# Reading an antibody interface on a bacterial disulfide oxidoreductase

A glutamate at the end of a helix, just before the C-terminal tail, marks one edge of the site on this bacterial disulfide oxidoreductase. The binder is an antibody Fv. All structures and binding effects here are computed, not measured.

Target: MKIEKNMTIAQLIQSRPESVSVLLGNGMGCIGCPASQAETIEQASLVHGIDLERLMKELKDNSDEGAAE

Starting design: VH: QVQLVQSGAEVKETGESLNISCKVSGNRSKYISISWVRQMPGNGLEWMGRISINYGTINYRPSFQGHVTISADKSTSTAYLQWRSLKASDTAMYYCARETVLRPDRPGRGWGLDIWGQGTMVTVSS VL: EIVMTQSPLTLPVTPGAPASISCRSSQSLYILGLLDLFDWYLQKPGQSPQLLIYLGSNRASGVPDRFSGSGSGTDFTLKISRVEAEDVGVYYCMQLLSGKDFGQGTRLEIK

In silico complex, binder last:
């Protein structure tokens, strides 16, 4: 499944559990909360003051790094 | 295969600065995250913070924020833990550990601190 | 900060006997019905810590199958089916949901 900015945090984690590390590393420690899980990646980046472009690159690189091993 | 090699033991005095290092070798992934963990003499483990070496994202345990600086050099795959002014209470063993990306469906890809450095003993005399 | 409370803090065990260590977190570590963000570590005397169990129940590479992790949410248990001399050390639980917090440690001793 391709990582897109309109995916919810829940969809991202369910399809790509490795993303949890990136999300927590970017200060998104509320991923245990249902309300935060319903936000899209784009919405969450705005709420947490994270550069969306950097976050998307990190998420995609992290998933690709897992495949490269 | 992957190894974390820390800089040698340090004997310092209160008020001195210190920079200790953790070099990652054998890692082929672009995504490398390093945690620093303190163990004071006779005590348990205490997570201090972490850094994503290639992306520069840093998280501190709040109690360590402002007391230490975590940094990295991407070109050498080295993480650093730095003090501007050491206190006697900084006497401890300091470990670095790699934070592994979770891959439940792929062998050898757990999530957690899966590879640890040998430790750097820091002794601060007053 | 999530408080991780281990019991017992010292565990003397007869060689060959089973051992059980419990860890309780101050809030649930179970997310999305999928993952418990919880690990167990062992620090043998004079050594660096080593990952033992990740995500509640998965053995890390090279860990003998006499070690097993169970539990979910706020209550986790590490079991050793038959304690051997090489198992001596301090066992730590750790949460990974909000920063990282270790438990106080459980010192396993052979009696």
């Amino acid at each position: 499944m391709k990582i897109e900015k309109n995916m919810t945090i829940a969809q991202l984690i369910q399809s790509r559990p490795e993303s949890v590390s990136v999300l927590l590393g970017n200060g998104m420690g509320c991923i245990g909360c249902p309300a935060s899980q319903a936000e899209t990646i784009e919405q969450a980046s705005l709420v947490h003051g994270i550069d969306l472009e950097r976050l998307m690159k990190e998420l995609k690189d992290n998933s690709d790094e897992g495949a490269a091993e | 295969q992957v190894q974390l090699v820390q800089s040698g033991a340090e004997v310092k005095e209160t008020g001195e600065s210190l920079n200790i290092s953790c070099k990652v070798s054998g890692n082929r992934s672009k995504y490398i995250s390093i945690s620093w963990v303190r163990q004071m003499p006779g005590n348990g483990l205490e997570w201090m913070g972490r850094i994503s070496i290639n992306y520069g994202t840093i998280n501190y345990r709040p109690s360590f924020q402002g007391h230490v600086t975590i940094s990295a050099d991407k070109s050498t795959s080295t993480a650093y833990l730095q003090w501007r002014s050491l206190k006697a209470s900084d006497t401890a063993m300091y470990y670095c550990a790699r934070e592994t990306v979770l891959r439940p469906d792929r062998p050898g890809r757990g999530w957690g601190l899966d590879i640890w450095g040998q430790g750097t003993m820091v002794t601060v005399s007053s | 900060e999530i408080v991780m409370t281990q019991s017992p803090l010292t565990l003397p065990v007869t060689p060959g006997a089973p051992a059980s260590i419990s860890c309780r977190s101050s809030q649930s570590l179970y997310i999305l019905g999928l993952l418990d963000l919880f690990d167990w570590y062992l620090q043998k005397p004079g050594q660096s810590p080593q990952l033992l169990i990740y995500l509640g129940s998965n053995r890390a590479s090279g860990v003998p199958d006499r070690f097993s992790g169970s539990g979910s949410g706020t209550d986790f248990t590490l079991k050793i089916s038959r304690v051997e001399a090489e198992d001596v050390g301090v066992y730590y639980c750790m949460q990974l949901l909000s920063g990282k917090d270790f438990g106080q440690g459980t010192r396993l001793e052979i009696k």

Numbering runs sequentially along each chain. Each mutant is built on the running best, initially the starting design, and compared with it.

## Heavy S29A, R103S and R106L

Heavy S29 (CDR-H1) hydrogen-bonds to target E65. In CDR-H3, R103 bonds to the target N62 backbone, while R106 has no stable partner. Is this mutant better described as a stronger binder or a weaker one?

Prediction: A weaker one. No reliable pose emerges. Lost hydrogen bonds may contribute, but no substitution can be singled out.

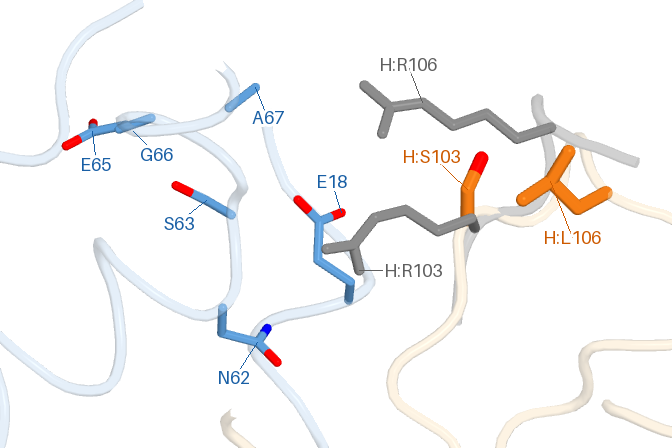
Heavy R103S and R106L near target N62 and E65, with old side chains gray, new ones orange and target residues blue. Dashes in these pictures mark polar contacts in a single prediction; the description keeps to bonds found in a majority of the models.

## Heavy S29F and S52T

Heavy S29 bonds to target E65, and heavy S52 (CDR-H2) grazes target E58. Should I expect these substitutions to boost binding?

Prediction: Yes, a boost is likely, and both carry forward. F29 packs against target E65, while T52 still only grazes E58. Heavy R50 gains a bond to the target G25 backbone. The ring's broad surface may outweigh the lost hydroxyl.

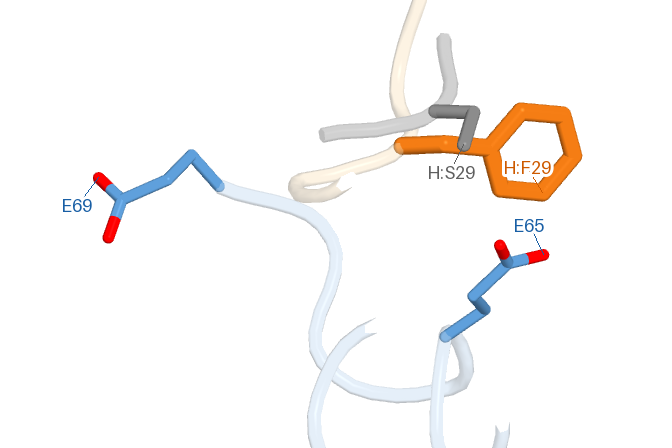
Heavy S29F beside target E65 and E69.

## Heavy T57G and R103I, light L32V

Heavy T57 (CDR-H2) contacts target N26 and E58, and heavy R103 now reaches target E18 and S63. Light L32 (CDR-L1) rests on target A10, I13 and Q37. Is there any binding benefit here?

Prediction: None; this is a large liability. The mutant cannot be placed with confidence, perhaps because smaller side chains withdraw support from separate patches at once.

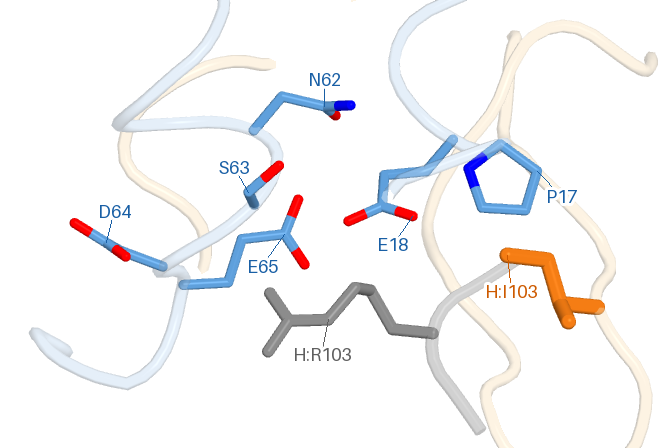
Heavy R103I laid onto the earlier pose, near target E18 and S63.

## Heavy R103K, light L34I and K100P

Heavy R103 touches target E18 and S63 but lies near the like-charged target R16. Light L34 (CDR-L1) meets target Q14, and light K100 (CDR-L3) has no lasting contact. Do these substitutions render the binder less effective?

Prediction: No, more effective, and all carry forward. K103 keeps target E18 without approaching R16, I34 adds target I13, and P100 stays uninvolved. Less repulsion and more hydrophobic packing could both help.

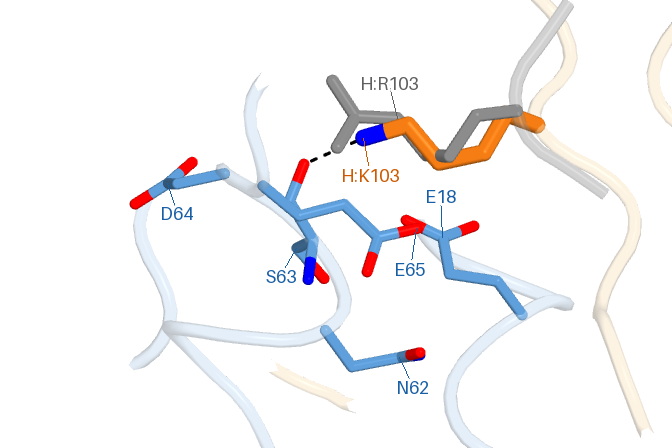
Heavy R103K near target E18 and S63.

## Heavy F29K, K30D and L102R

In CDR-H1, heavy F29 now covers target E65 through A68, and K30 leans on target D61. Heavy L102 (CDR-H3) brushes target E18. Would this mutant bind more weakly or more strongly?

Prediction: More weakly, most likely. R102 forms a salt bridge with target E69, but D30 puts a negative charge near that same glutamate, and K29 disengages. The bridge apparently cannot repay those costs.

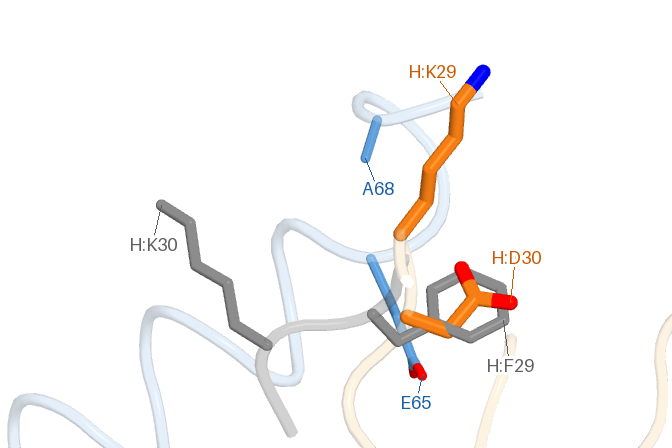
Heavy K30D and F29K near target E65 and A68, with the old binder laid onto the new pose.

## Heavy Y31W and E99D, light L37P

Heavy Y31 (CDR-H1) packs against target V22, E58 and N62, and heavy E99 (CDR-H3) skims target S21. Light L37 (CDR-L1) sits on target V20. Would swapping in this mutant improve our hit?

Prediction: No, a major setback. W31 retains only target N62, D99 loses touch, and P37 leaves target V20. Neighboring light residues lose target Q14 and P17, suggesting that proline distorts their loop, though tryptophan may also fit poorly.

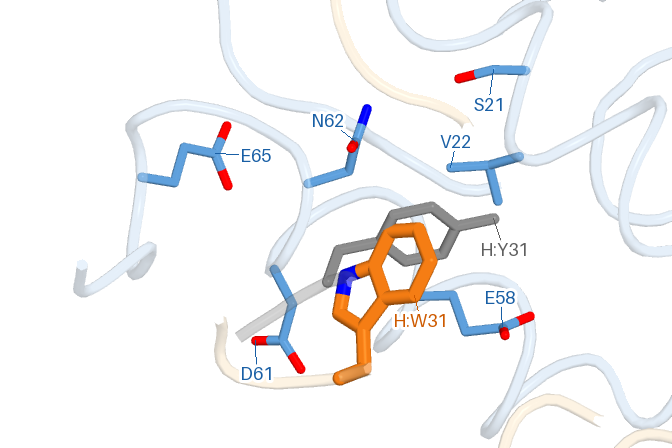
Heavy Y31W among target V22, E58 and N62.

## Heavy F29Y and L102V

Heavy F29 lies along target E65 through A68, and heavy L102 hardly reaches target E18. Which describes this mutant better, stronger or weaker?

Prediction: Neither; it binds about equivalently, and the running best stays. Y29 covers most of the same stretch, while V102 takes over target E18 from heavy V101. Either aromatic ring seems adequate.

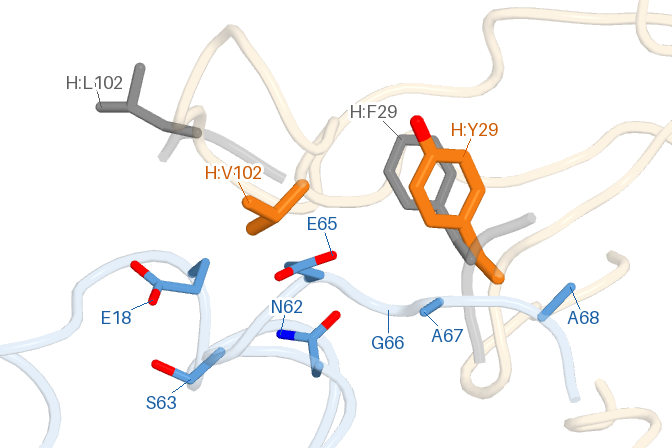
Heavy F29Y and L102V near target E18 and E65 through A68.

## Heavy Y31K and P107G

Heavy Y31 contacts target V22, E58 and N62, whereas P107 (CDR-H3) has no consistent partner. Should I expect a boost in binding?

Prediction: Yes, probably, and both substitutions are kept. K31 holds target V22 and hydrogen-bonds to N62, while heavy R98 gains a salt bridge with target E65. G107 makes no steady contact. Lysine may suit the acidic surroundings, or glycine may let CDR-H3 settle differently.

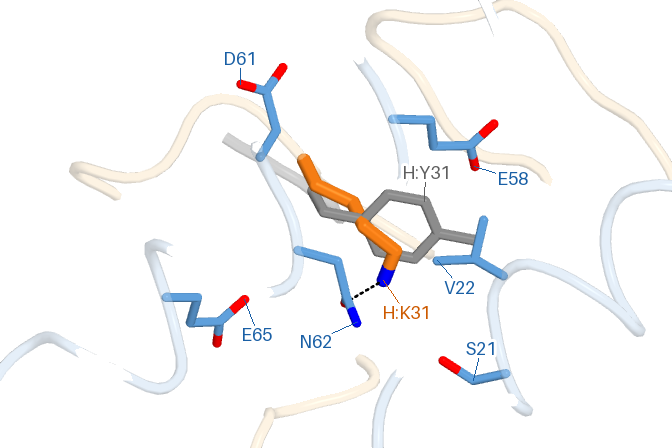
Heavy Y31K among target V22, E58 and N62.

## Heavy R50E and Y55K, light L35Y

In CDR-H2, heavy R50 bonds to the target S21 backbone, and Y55 contacts target R54, E58 and D61. Light L35 (CDR-L1) covers target P17. Does binding benefit?

Prediction: No, it suffers badly. No dependable pose is found. Glutamate cannot donate arginine's hydrogen bond and lysine lacks tyrosine's flat face, but the causes cannot be separated.

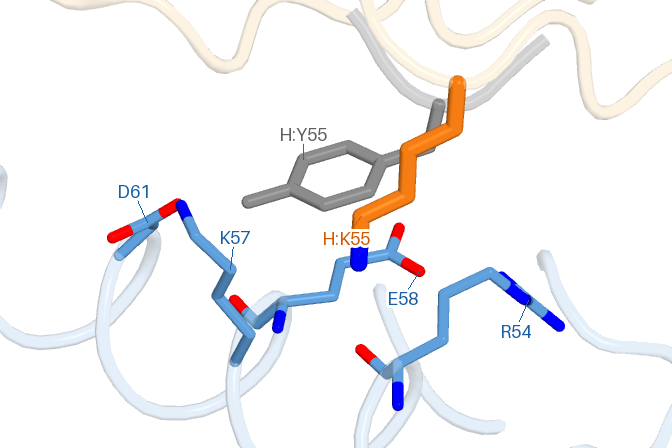
Heavy Y55K laid onto the earlier pose, near target R54, E58 and D61.

## Heavy T57H and R109S

Heavy T57 now bonds to target R54. Heavy R109 (CDR-H3) forms a salt bridge with target E18 and bonds to S63 and G66, though it sits near target R16. Is the binder less effective with these substitutions?

Prediction: Yes, less effective. H57 hydrogen-bonds to target N26 and E58, but S109 falls out of contact. Losing the long, positive side chain probably outweighs histidine's gains.

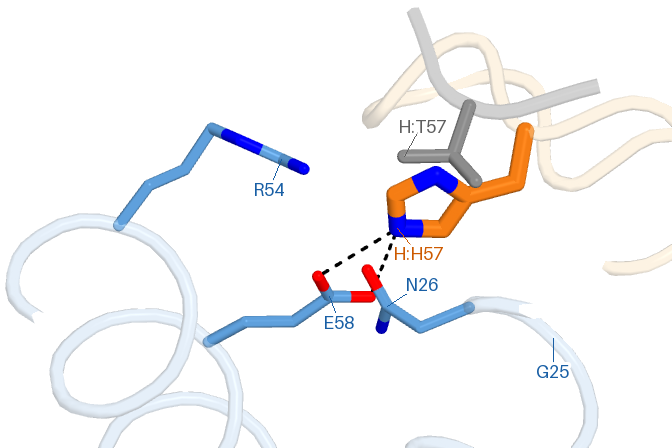
Heavy T57H among target G25, N26, R54 and E58.

## Heavy K31Y, T52S and R109K

Heavy K31 contacts target V22 and N62, and heavy T52 grazes target E58. Heavy R109 spans target E18 and the tail, close to target R16. Would this mutant bind more weakly or more strongly?

Prediction: More strongly, most likely, and all three carry forward. The restored Y31 packs against target V22, E58, D61 and N62, and S52 bonds to E58. K109 keeps target E18 and S63 without nearing R16. The earlier gain with Y31K may therefore owe more to P107G, although that is never tested alone.

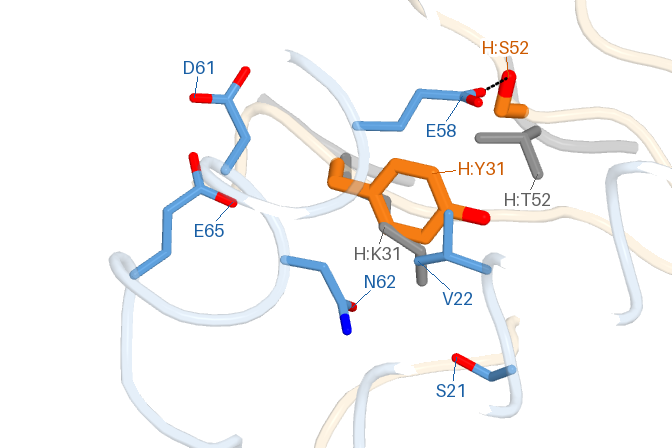
Heavy K31Y and T52S near target V22, E58, D61 and N62.

## Heavy T100D and G110I, light L96V

In CDR-H3, heavy T100 and G110 just reach target A68 and E18, respectively. Light L96 (CDR-L3) skims target L24. Would this mutant make a better hit than the running best?

Prediction: No, a setback. D100 and I110 make no stable contact, and V96 remains marginal. Heavy V101 loses target E18 and heavy K109 loses target S63, hinting that CDR-H3 changes shape.

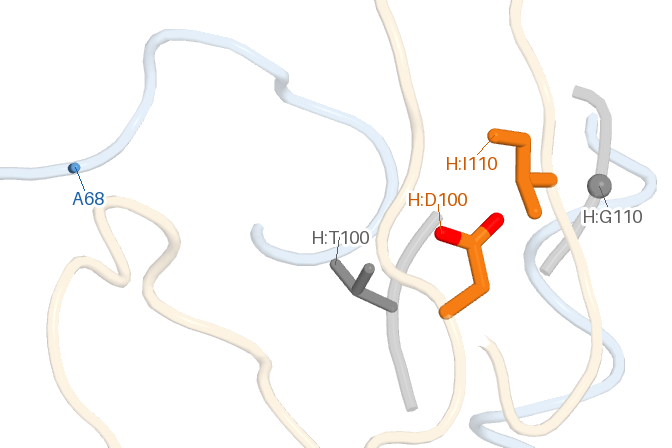
Heavy T100D and G110I with target A68.

## Heavy N59W and W111S

Heavy N59 (CDR-H2) touches target G25, and heavy W111 (CDR-H3) lies across target P17, E18, V20 and S21. Is this mutant a stronger binder or a weaker one?

Prediction: A weaker one. W59 adds target L24, but S111 leaves its patch bare, and heavy K109 loses its hold too. A tryptophan at the new position apparently cannot replace the one removed.

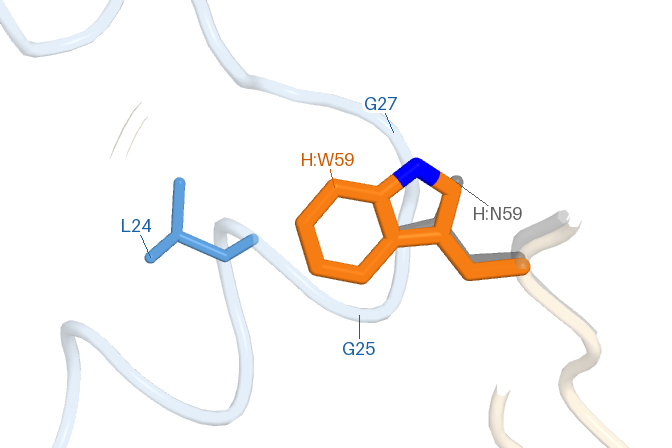
Heavy N59W beside target L24, G25 and G27.

## Heavy D114T, light L37I and L97A

Heavy D114 (CDR-H3) brushes target A68. Light L37 rests on target V20, and light L97 (CDR-L3) on target I31. Should I expect binding to improve?

Prediction: No, expect a steep decline. T114 has no lasting contact, and I37 and A97 only graze the target. Alanine is probably too short, and isoleucine may branch too near the backbone to match leucine's fit.

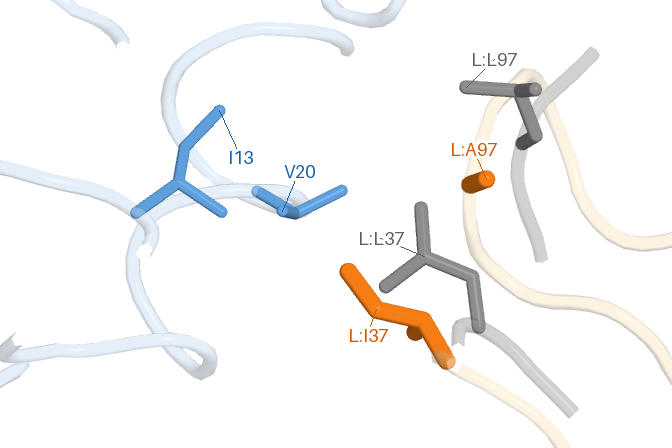
Light L97A and L37I with target I13 and V20, the old binder laid onto the new pose.

## Heavy V101Y and D114F

Heavy V101 (CDR-H3) packs against target E18, N62 and A67 and shares a backbone hydrogen bond with A68. Heavy D114 skims target A68. Is there any binding benefit?

Prediction: None; the pair is a liability. Y101 keeps only target E18, F114 finds no partner, and heavy K109 and W111 both lose target E18. The added bulk may displace the loop.

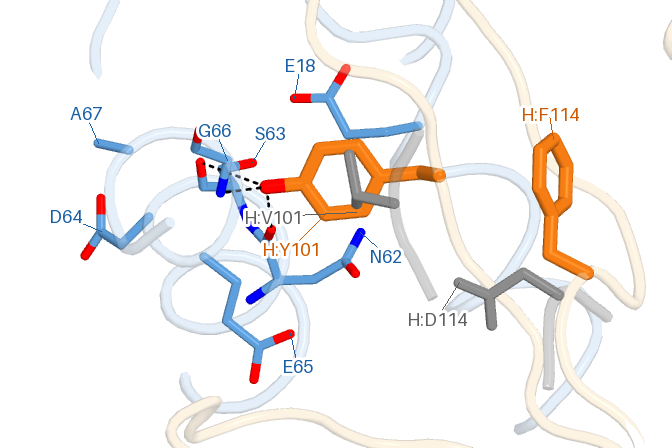
Heavy V101Y and D114F near target E18, N62 and A67.

## What this target wants

The best design is the mutant made by heavy K31Y, T52S and R109K, predicted to bind far better than the start. It carries heavy S29F, R103K, P107G and R109K, plus light L34I and K100P.

Final design: VH: QVQLVQSGAEVKETGESLNISCKVSGNRFKYISISWVRQMPGNGLEWMGRISINYGTINYRPSFQGHVTISADKSTSTAYLQWRSLKASDTAMYYCARETVLKPDRGGKGWGLDIWGQGTMVTVSS VL: EIVMTQSPLTLPVTPGAPASISCRSSQSLYILGILDLFDWYLQKPGQSPQLLIYLGSNRASGVPDRFSGSGSGTDFTLKISRVEAEDVGVYYCMQLLSGPDFGQGTRLEIK

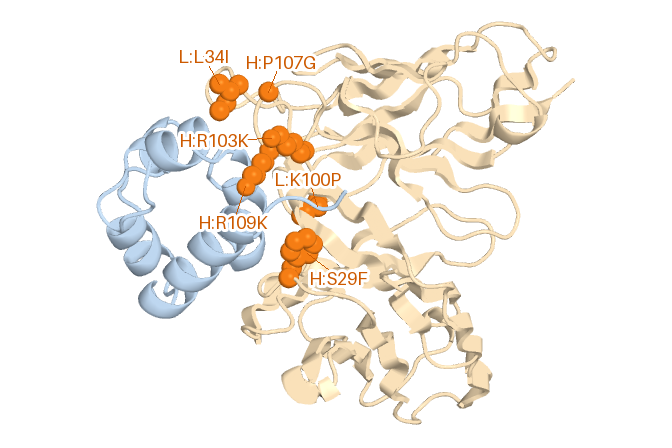
The final complex, with the target pale blue, the binder pale orange and side chains that differ from the start as orange spheres.

Since substitutions come in groups, individual preferences are inferences. Along the target's acidic C-terminal helix, the predictions favor an aromatic ring at heavy 29 against E65, tyrosines at heavy 31 and 55 around E58 and D61, and small hydroxyl side chains at heavy 52 and 57. Heavy R50 supplies a hydrogen bond to the target S21 backbone.

Around target E18, they favor compact heavy V101, broad heavy W111, and lysine at heavy 103 and 109, which keeps the positive charge with less apparent repulsion from target R16. The light chain covers target I13, P17, V20 and I31 with aliphatic side chains: leucine at 32, 35, 37 and 97, and isoleucine at 34.

The predictions argue against new acidic residues on the heavy loops, extra bulk at heavy 101 or 110, shrinking heavy 109, heavy 111 or light 97, and proline or isoleucine at light 37.